Mutating a nanobody against an HPt domain

The starting design was a 124-residue nanobody that sat with its CDR2 loop against the helices of the target, an HPt domain-containing protein from Anaerolineae.

Target: MIIDPSALESYREIMGDEADEFIADILETYLSDSINLLATLDEALSSGSVDKFVRAAHTLKSTSATVGAQQVSSLAANLEKRGQSENLSDLASDTVQIRKEYEQAAAQLKELFL

Starting nanobody: QVQLVESGGGLVQAGDSLRLACAASGITDDLDIMGWFRQAPGKEREYIARIFIDFGITYYADSVKGRYTISRDNAKNTAYLQMNSLKPEDTANYYCAALREIRPGRSPSEYDYWGQGTQVTVSS

The two are predicted to dock like this:
């Protein structure tokens, strides 16, 4: 299972009448923002910016968990933790991997909800 | 643990504006939603507005749509409620609330943390 659909469904009760609009808004935002966050991860590696890297990984972890993209979230959590060690030199292959996982997650989100 | 402290309440005239602030302290990095509720005398507590922190998405109750704006300053861990075109009907105690995460087996309408409230009084 690439996407756990129960993650977004858990927000239906708290959102009430706004639930359908919320799910659409969240997905549009996730799909758009994740492209920028992945680019920020790559830019931060290139520039050596630990702070940018950790913040982008943190946001990707949290937003991926919200939409049910568990593998992307898990990889982002690992990047956040390793980025906090203030040495980014070993992380380039991991940003390639998380981008691949994002592409699979994005395709399934579109199929399931859009 | 998270502590929420509201400020900015007071007495104003109909048509005036107020800005409420809710400062969050403690372990705040995993908060999912911050929101505002109000309770008028003799009434049930009413949802007003919420912001989904990592997404920046905002939602409003119909009663305040177009007049109130919720926002957040991530660096200060502070949520704001800008209230414009105030009416006597907006008189209430205003509460800040925060939700850390939705979990199985708990009501999704229950927020994890609540402030003490700040009184807003709008005279006609």
């Amino acid at each position: 299972m690439i996407i756990d659909p129960s993650a977004l469904e858990s927000y239906r009760e708290i959102m009430g009448d706004e639930a359908d609009e919320f799910i659409a808004d969240i997905l549009e935002t996730y799909l758009s923002d994740s492209i920028n966050l992945l680019a920020t991860l790559d830019e931060a590696l290139s520039s050596g910016s630990v702070d940018k890297f950790v913040r982008a990984a943190h946001t990707l972890k949290s937003t991926s968990a919200t939409v049910g993209a568990q593998q992307v979230s898990s990889l982002a959590a690992n990047l956040e933790k390793r980025g906090q060690s203030e040495n980014l030199s070993d992380l380039a292959s991991d940003t390639v991997q998380i981008r691949k996982e994002y592409e699979q997650a994005a395709a399934q989100l579109k199929e399931l909800f859009l | 643990q998270v502590q929420l402290v509201e400020s900015g309440g007071g007495l104003v005239q109909a048509g005036d504006s107020l800005r409420l602030a809710c400062a969050a302290s403690g372990i705040t990095d995993d908060l999912d939603i911050m929101g505002w509720f109000r309770q008028a005398p003799g009434k049930e507590r009413e949802y007003i507005a919420r912001i989904f922190i990592d997404f920046g998405i905002t939602y409003y109750a119909d009663s305040v749509k177009g007049r109130y704006t919720i926002s957040r300053d991530n660096a200060k861990n502070t949520a704001y409620l800008q209230m414009n075109s105030l009416k006597p009907e907006d008189t209430a105690n205003y509460y800040c609330a925060a939700l850390r995460e939705i979990r199985p087996g708990r009501s999704p309408s229950e927020y994890d943390y609540w402030g003490q409230g700040t009184q807003v009084t709008v005279s006609s």

Numbering runs sequentially along each chain, without an antibody scheme. All structures and binding outcomes here were computed, and none was measured.

In CDR2, Phe52, Phe55, Ile57 and Tyr59 covered a patch that included the target's Met15, Phe22 and Ile26. Arg50 hydrogen-bonded to the target's Ile14 backbone, Asp54 to its Ser62, and Tyr59 to its Asp25. Asp32 in CDR1 bonded to the target's Tyr11, while Ile102 and Pro108 in CDR3 rested on that same helix.

1. R50K with Y59W made predicted binding much weaker. Arg50 had held the target's Ile14 and Met15, and Tyr59 had hydrogen-bonded to its Asp25 and Phe22 backbone. Lysine offers fewer hydrogen-bond donors and tryptophan is bulkier, but the mutant could not be placed reliably, so the cause stayed unclear.

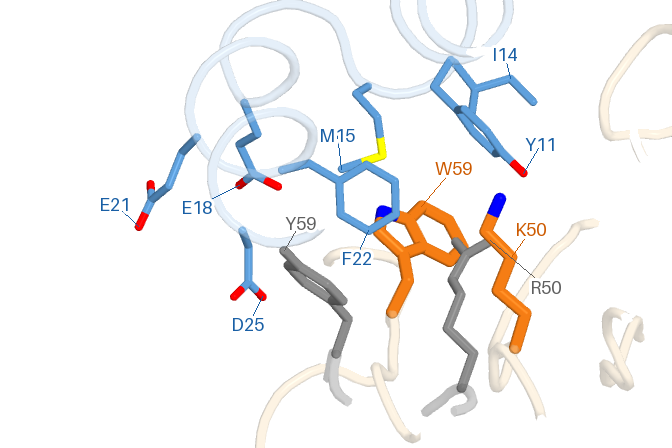
Y59W and R50K near target Ile14, Met15, Phe22 and Asp25, with old side chains gray, new ones orange and target residues blue. Each close-up shows one of several predicted models, with close polar atoms joined by dashes; the description keeps to bonds found in a majority of the models.

2. F52L with L99Y gave a poorer predicted binder. Phe52 had spanned the target's Tyr11, Met15 and Phe22, whereas the smaller leucine met Phe22 and Ile26. Tyr99 in CDR3 found no lasting partner, and the hydrogen bonds from Asp32 and Arg50 disappeared. The aromatic ring may have filled this patch better.

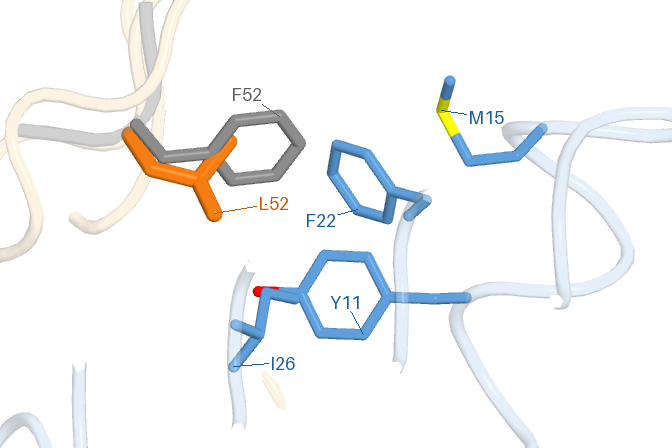
F52L with target Tyr11, Met15, Phe22 and Ile26.

3. With D29I and D54G, predicted affinity was lower. Ile29 in CDR1 settled against the target's His58, which aspartate had only grazed. However, glycine has no side chain to bond with the target's Ser62, and Asp32 also let go of Tyr11. The new packing apparently did not cover these losses.

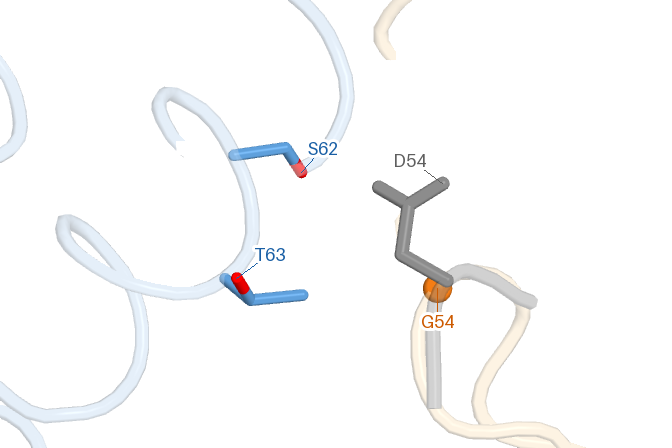
D54G with target Ser62 and Thr63.

4. R50K with D54E weakened the modelled interaction. The longer Glu54 kept the bond to the target's Ser62 and added one to Thr66. Lys50 still touched the target's Met15 but missed the Ile14 backbone, and Asp32 again lost its bond, which may have outweighed the gain.

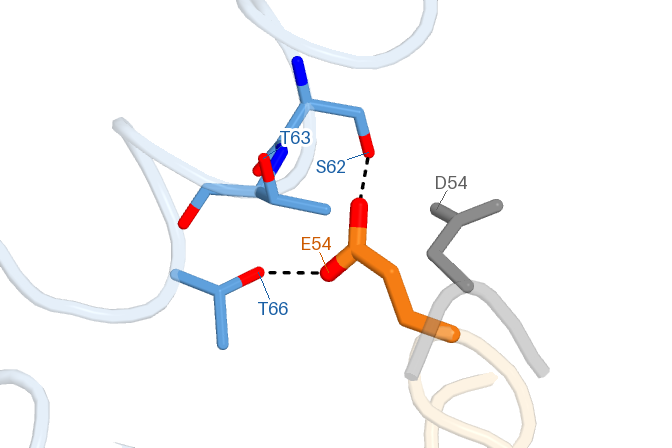
D54E with target Ser62, Thr63 and Thr66.

5. E110D made predicted binding much stronger. Neither side chain at this CDR3 position held the target, yet the pose shifted. Arg50 left the target's Ile14 and Met15 to form a salt bridge with Glu18, as did Arg106. Ile102 reached the target's Phe22, while Asp32 released Tyr11. The shorter side chain presumably acted indirectly, through the loop, and this mutant became the best design so far.

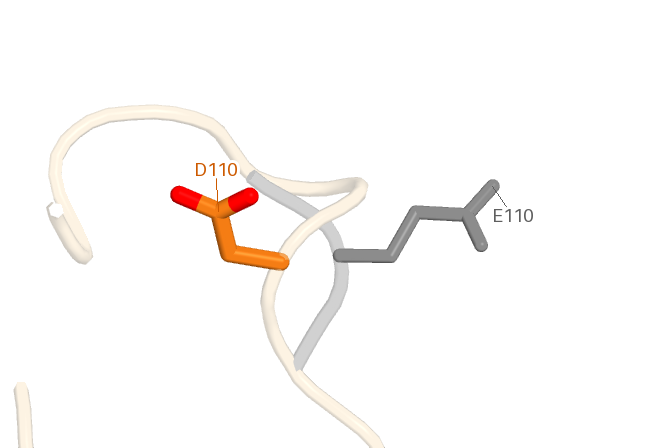
E110D, with the old binder laid onto the new pose and no target residue close enough to draw.

6. D32A with I33V raised predicted affinity. Asp32 had by then only brushed the target's Ser62, and neither new CDR1 residue made a persistent contact. The contacts did not explain the gain, and both mutations were carried forward.

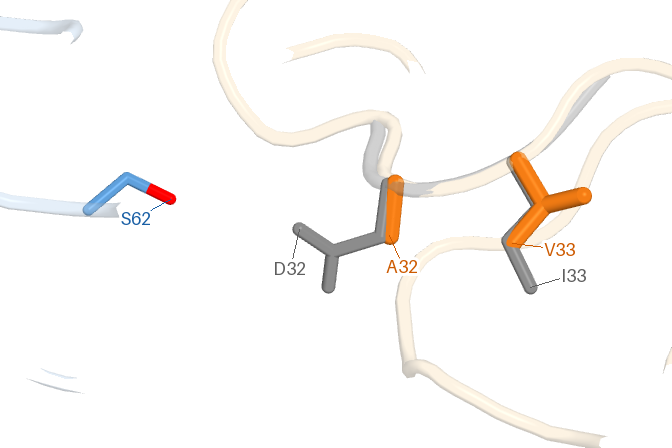
D32A and I33V with target Ser62.

7. T58K with P104D produced a better predicted binder. Position 58 in CDR2 stayed clear of the target. In CDR3, Pro104 had leaned on the target's Met15, which Asp104 merely skimmed, but Arg106 gained a hydrogen bond to the Met15 backbone. Removing the rigid proline perhaps let the loop adjust. Although Phe55 lost the target's Val67, both mutations were kept.

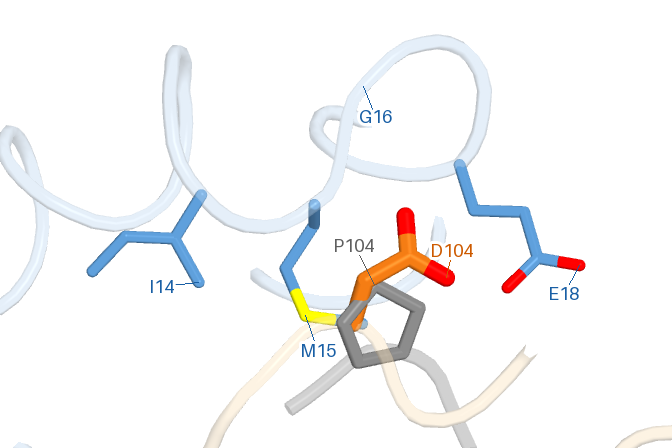
P104D with target Ile14, Met15, Gly16 and Glu18.

8. D54H with R103I left predicted binding about the same. His54 lay against the target's Ser62 without the hydrogen bond, and Ile103 in CDR3 packed on Ile14, which arginine had hardly reached. Asp104 came near the target's Glu18, a like charge. Gains and losses may have cancelled, and neither mutation was kept.

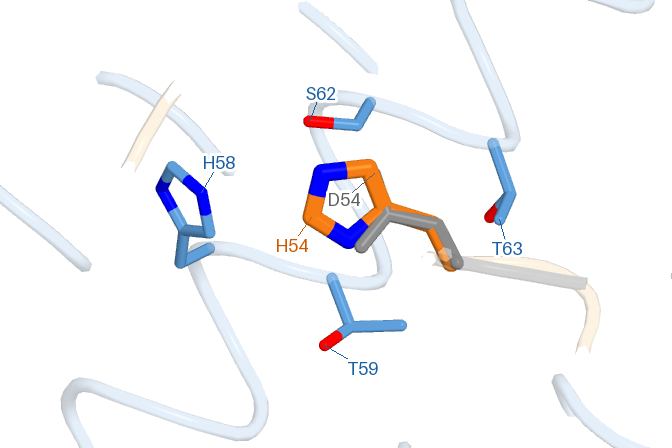
D54H with target His58, Thr59, Ser62 and Thr63.

9. With F55L and D104K, the modelled interaction got much weaker. Leu55 retained the target's Ile26, Thr29 and Thr63 but fell short of Thr66. Lys104 formed a salt bridge with the target's Asp17, while Arg106 lost both that partner and the Met15 backbone. The two positive side chains may have competed.

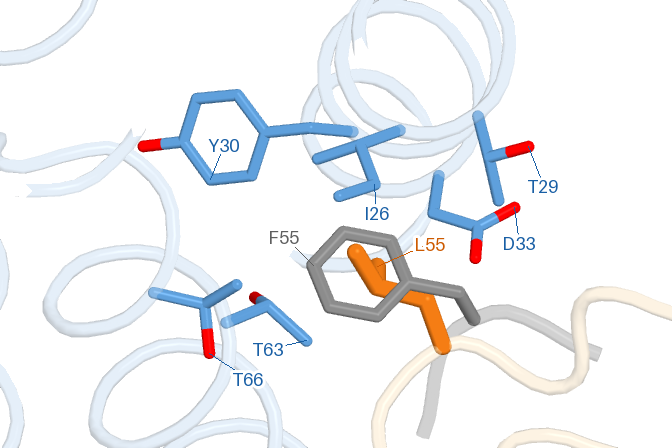
F55L with target Ile26, Thr29, Thr63 and Thr66.

10. Y59V alone left predicted affinity far lower. Tyrosine had laid its ring on the target's Glu21 and Phe22 and bonded to Asp25. Valine, short and lacking a hydroxyl, only grazed Glu18. Asp29, Asp54 and Ile102 lost contacts too, suggesting that Tyr59 steadied the wider interface.

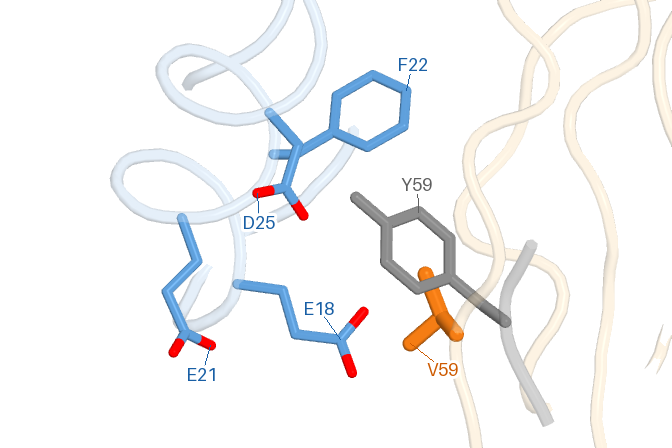
Y59V with target Glu18, Glu21, Phe22 and Asp25.

11. R50E with R103P gave a far poorer predicted binder. Arg50 had paired with the target's Glu18, which would be expected to repel a glutamate. Proline may also have strained CDR3, where Arg103 had scarcely met the target. No dependable pose emerged to test either idea.

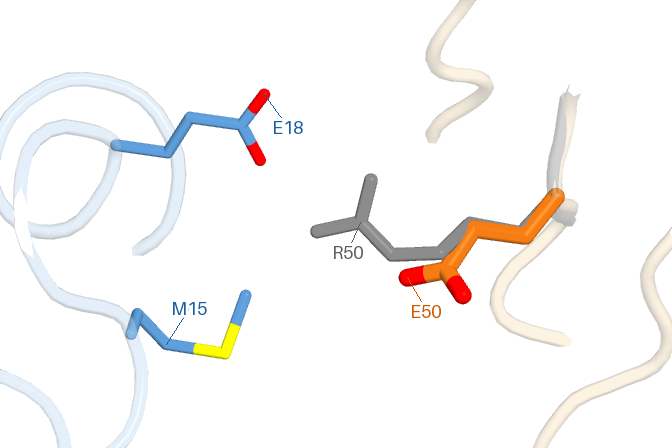
R50E, laid onto the earlier design's pose, with target Met15 and Glu18.

12. After D29G and D54P, predicted binding was much weaker. The backbone hydrogen bond from position 29 to the target's His58 vanished, and Pro54 rested on Thr63 instead of bonding to Ser62. Glycine loosens a backbone and proline restricts it, so either could have altered its loop.

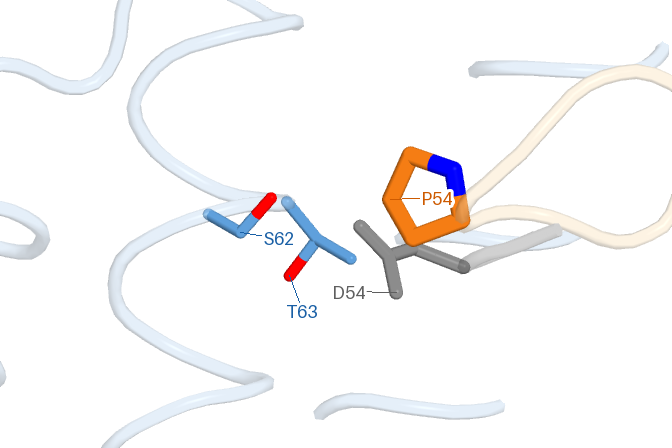
D54P with target Ser62 and Thr63.

13. D54L with F55E sharply weakened the modelled interaction. Leu54 did not hold the target's Ser62, and Glu55 only brushed Thr29, giving up the ring's packing on Ile26, Thr63 and Thr66. A charge probably suited this surface of methyl groups poorly, though both mutations may have contributed.

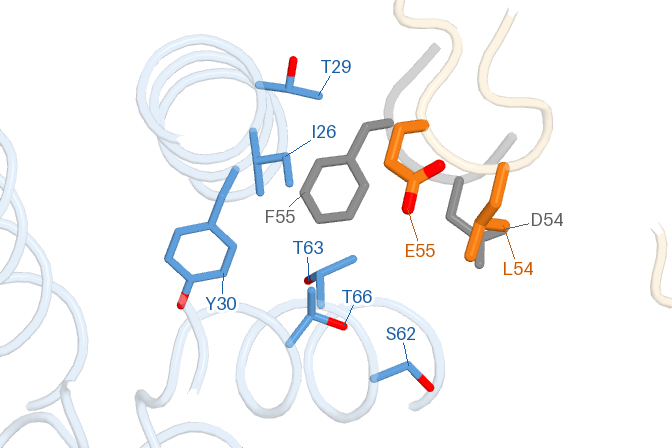
F55E and D54L with target Ile26, Thr29, Ser62, Thr63 and Thr66.

14. F55H with R103L made predicted affinity much lower. Histidine, smaller and more polar than phenylalanine, kept only the target's Ile26, and the hydrogen bonds from Asp29 and Asp54 went. Leu103 touched the target as lightly as arginine had, making position 55 the likelier cause.

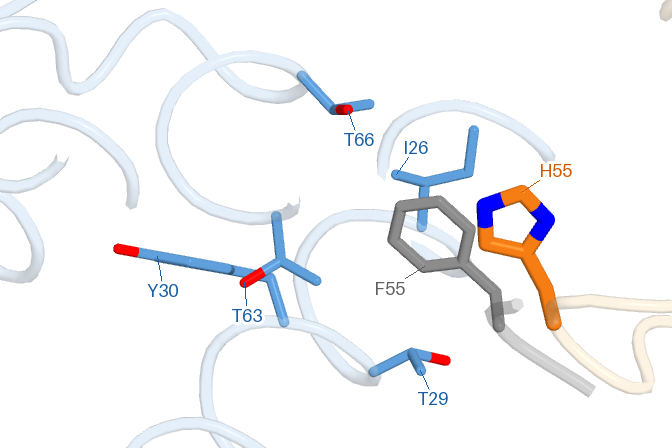
F55H with target Ile26, Thr29, Thr63 and Thr66.

15. R106T by itself yielded a much poorer predicted binder. Arginine had bonded to the target's Met15 backbone and formed salt bridges with Asp17 and Glu18. Threonine, short and uncharged, replaced none of this. Asp104 ended up near the target's Glu18, so the arginine may also have offset repulsion there.

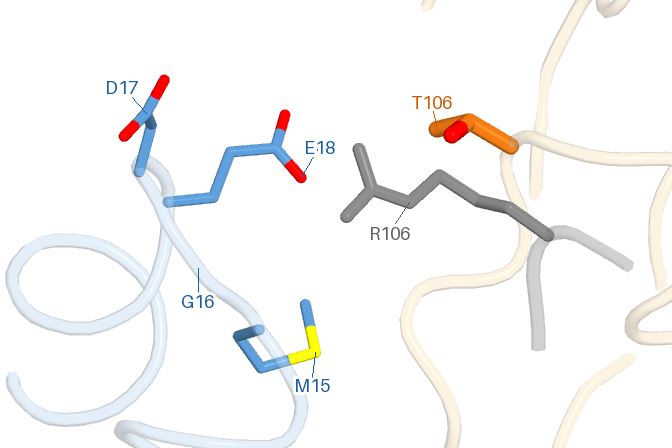
R106T with target Met15, Gly16, Asp17 and Glu18.

16. D104P, restoring the original proline, weakened predicted binding. Both residues touched the target only lightly, but Arg106 lost its bond to the target's Met15 backbone. This single reversal supported the idea that Asp104 helped by positioning Arg106, while leaving the role of Lys58 unknown.

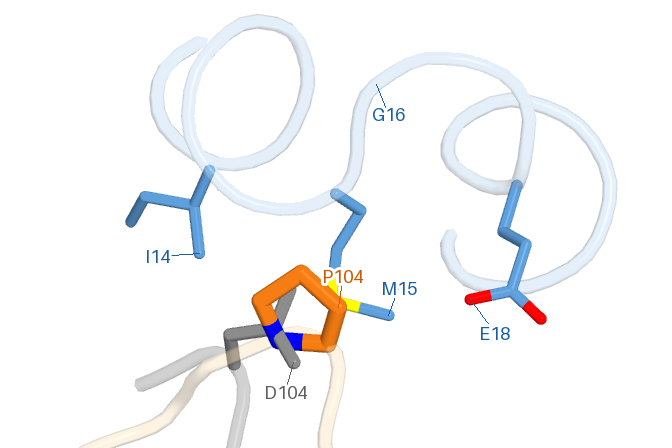
D104P with target Ile14, Met15, Gly16 and Glu18.

17. With D29K and F55L, predicted binding was far weaker. Lys29 lost the backbone bond to the target's His58. Leu55 again missed the target's Thr66, although Asp54 gained a hydrogen bond to it. Both Leu55 mutants fared badly, implicating the smaller side chain without isolating it.

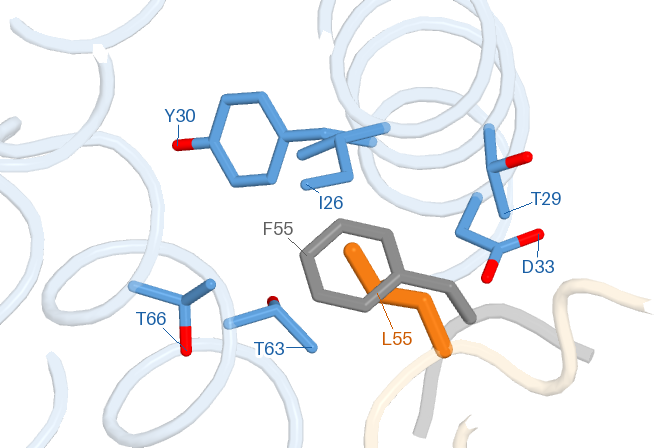
F55L with target Ile26, Thr29, Thr63 and Thr66.

The best design overall was mutant 7, carrying D32A, I33V, T58K, P104D and E110D. It had a confidently modelled interface and was a far better predicted binder than the start.

Final nanobody: QVQLVESGGGLVQAGDSLRLACAASGITDDLAVMGWFRQAPGKEREYIARIFIDFGIKYYADSVKGRYTISRDNAKNTAYLQMNSLKPEDTANYYCAALREIRDGRSPSDYDYWGQGTQVTVSS

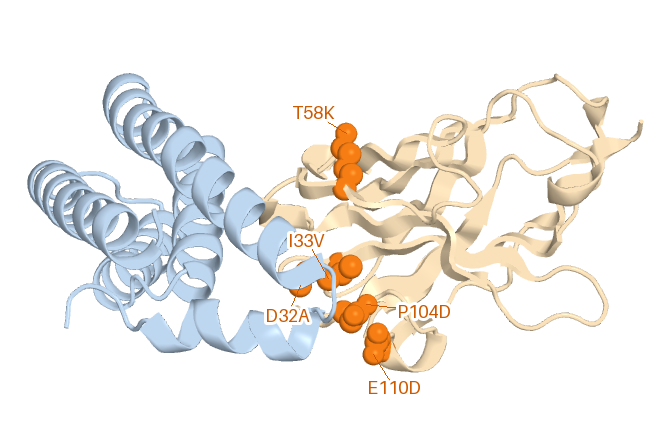
The final complex, with the target pale blue, the binder pale orange and side chains that differ from the start as orange spheres.

The predictions favored arginines at binder positions 50 and 106, facing the target's acidic Asp17 and Glu18. They also favored aromatic rings in CDR2: Phe52 on the target's Phe22, Phe55 among Ile26, Thr29, Thr63 and Thr66, and Tyr59 over Phe22 with a bond to Asp25. The evidence was cleanest for Tyr59 and Arg106, each of which was replaced alone.

The binder's Ile57 and Ile102 supplied further hydrophobic packing, though neither was varied. Asp29 and Asp54 made hydrogen bonds at the edge, with histidine at 54 tolerated in one pairing. Aspartates at 104 and 110 were preferred despite little or no direct contact, probably for the way they arranged CDR3.

The changes to avoid, according to the predictions, were shrinking the CDR2 aromatics, putting a polar or charged group at 55, giving up either arginine, and returning proline to 104.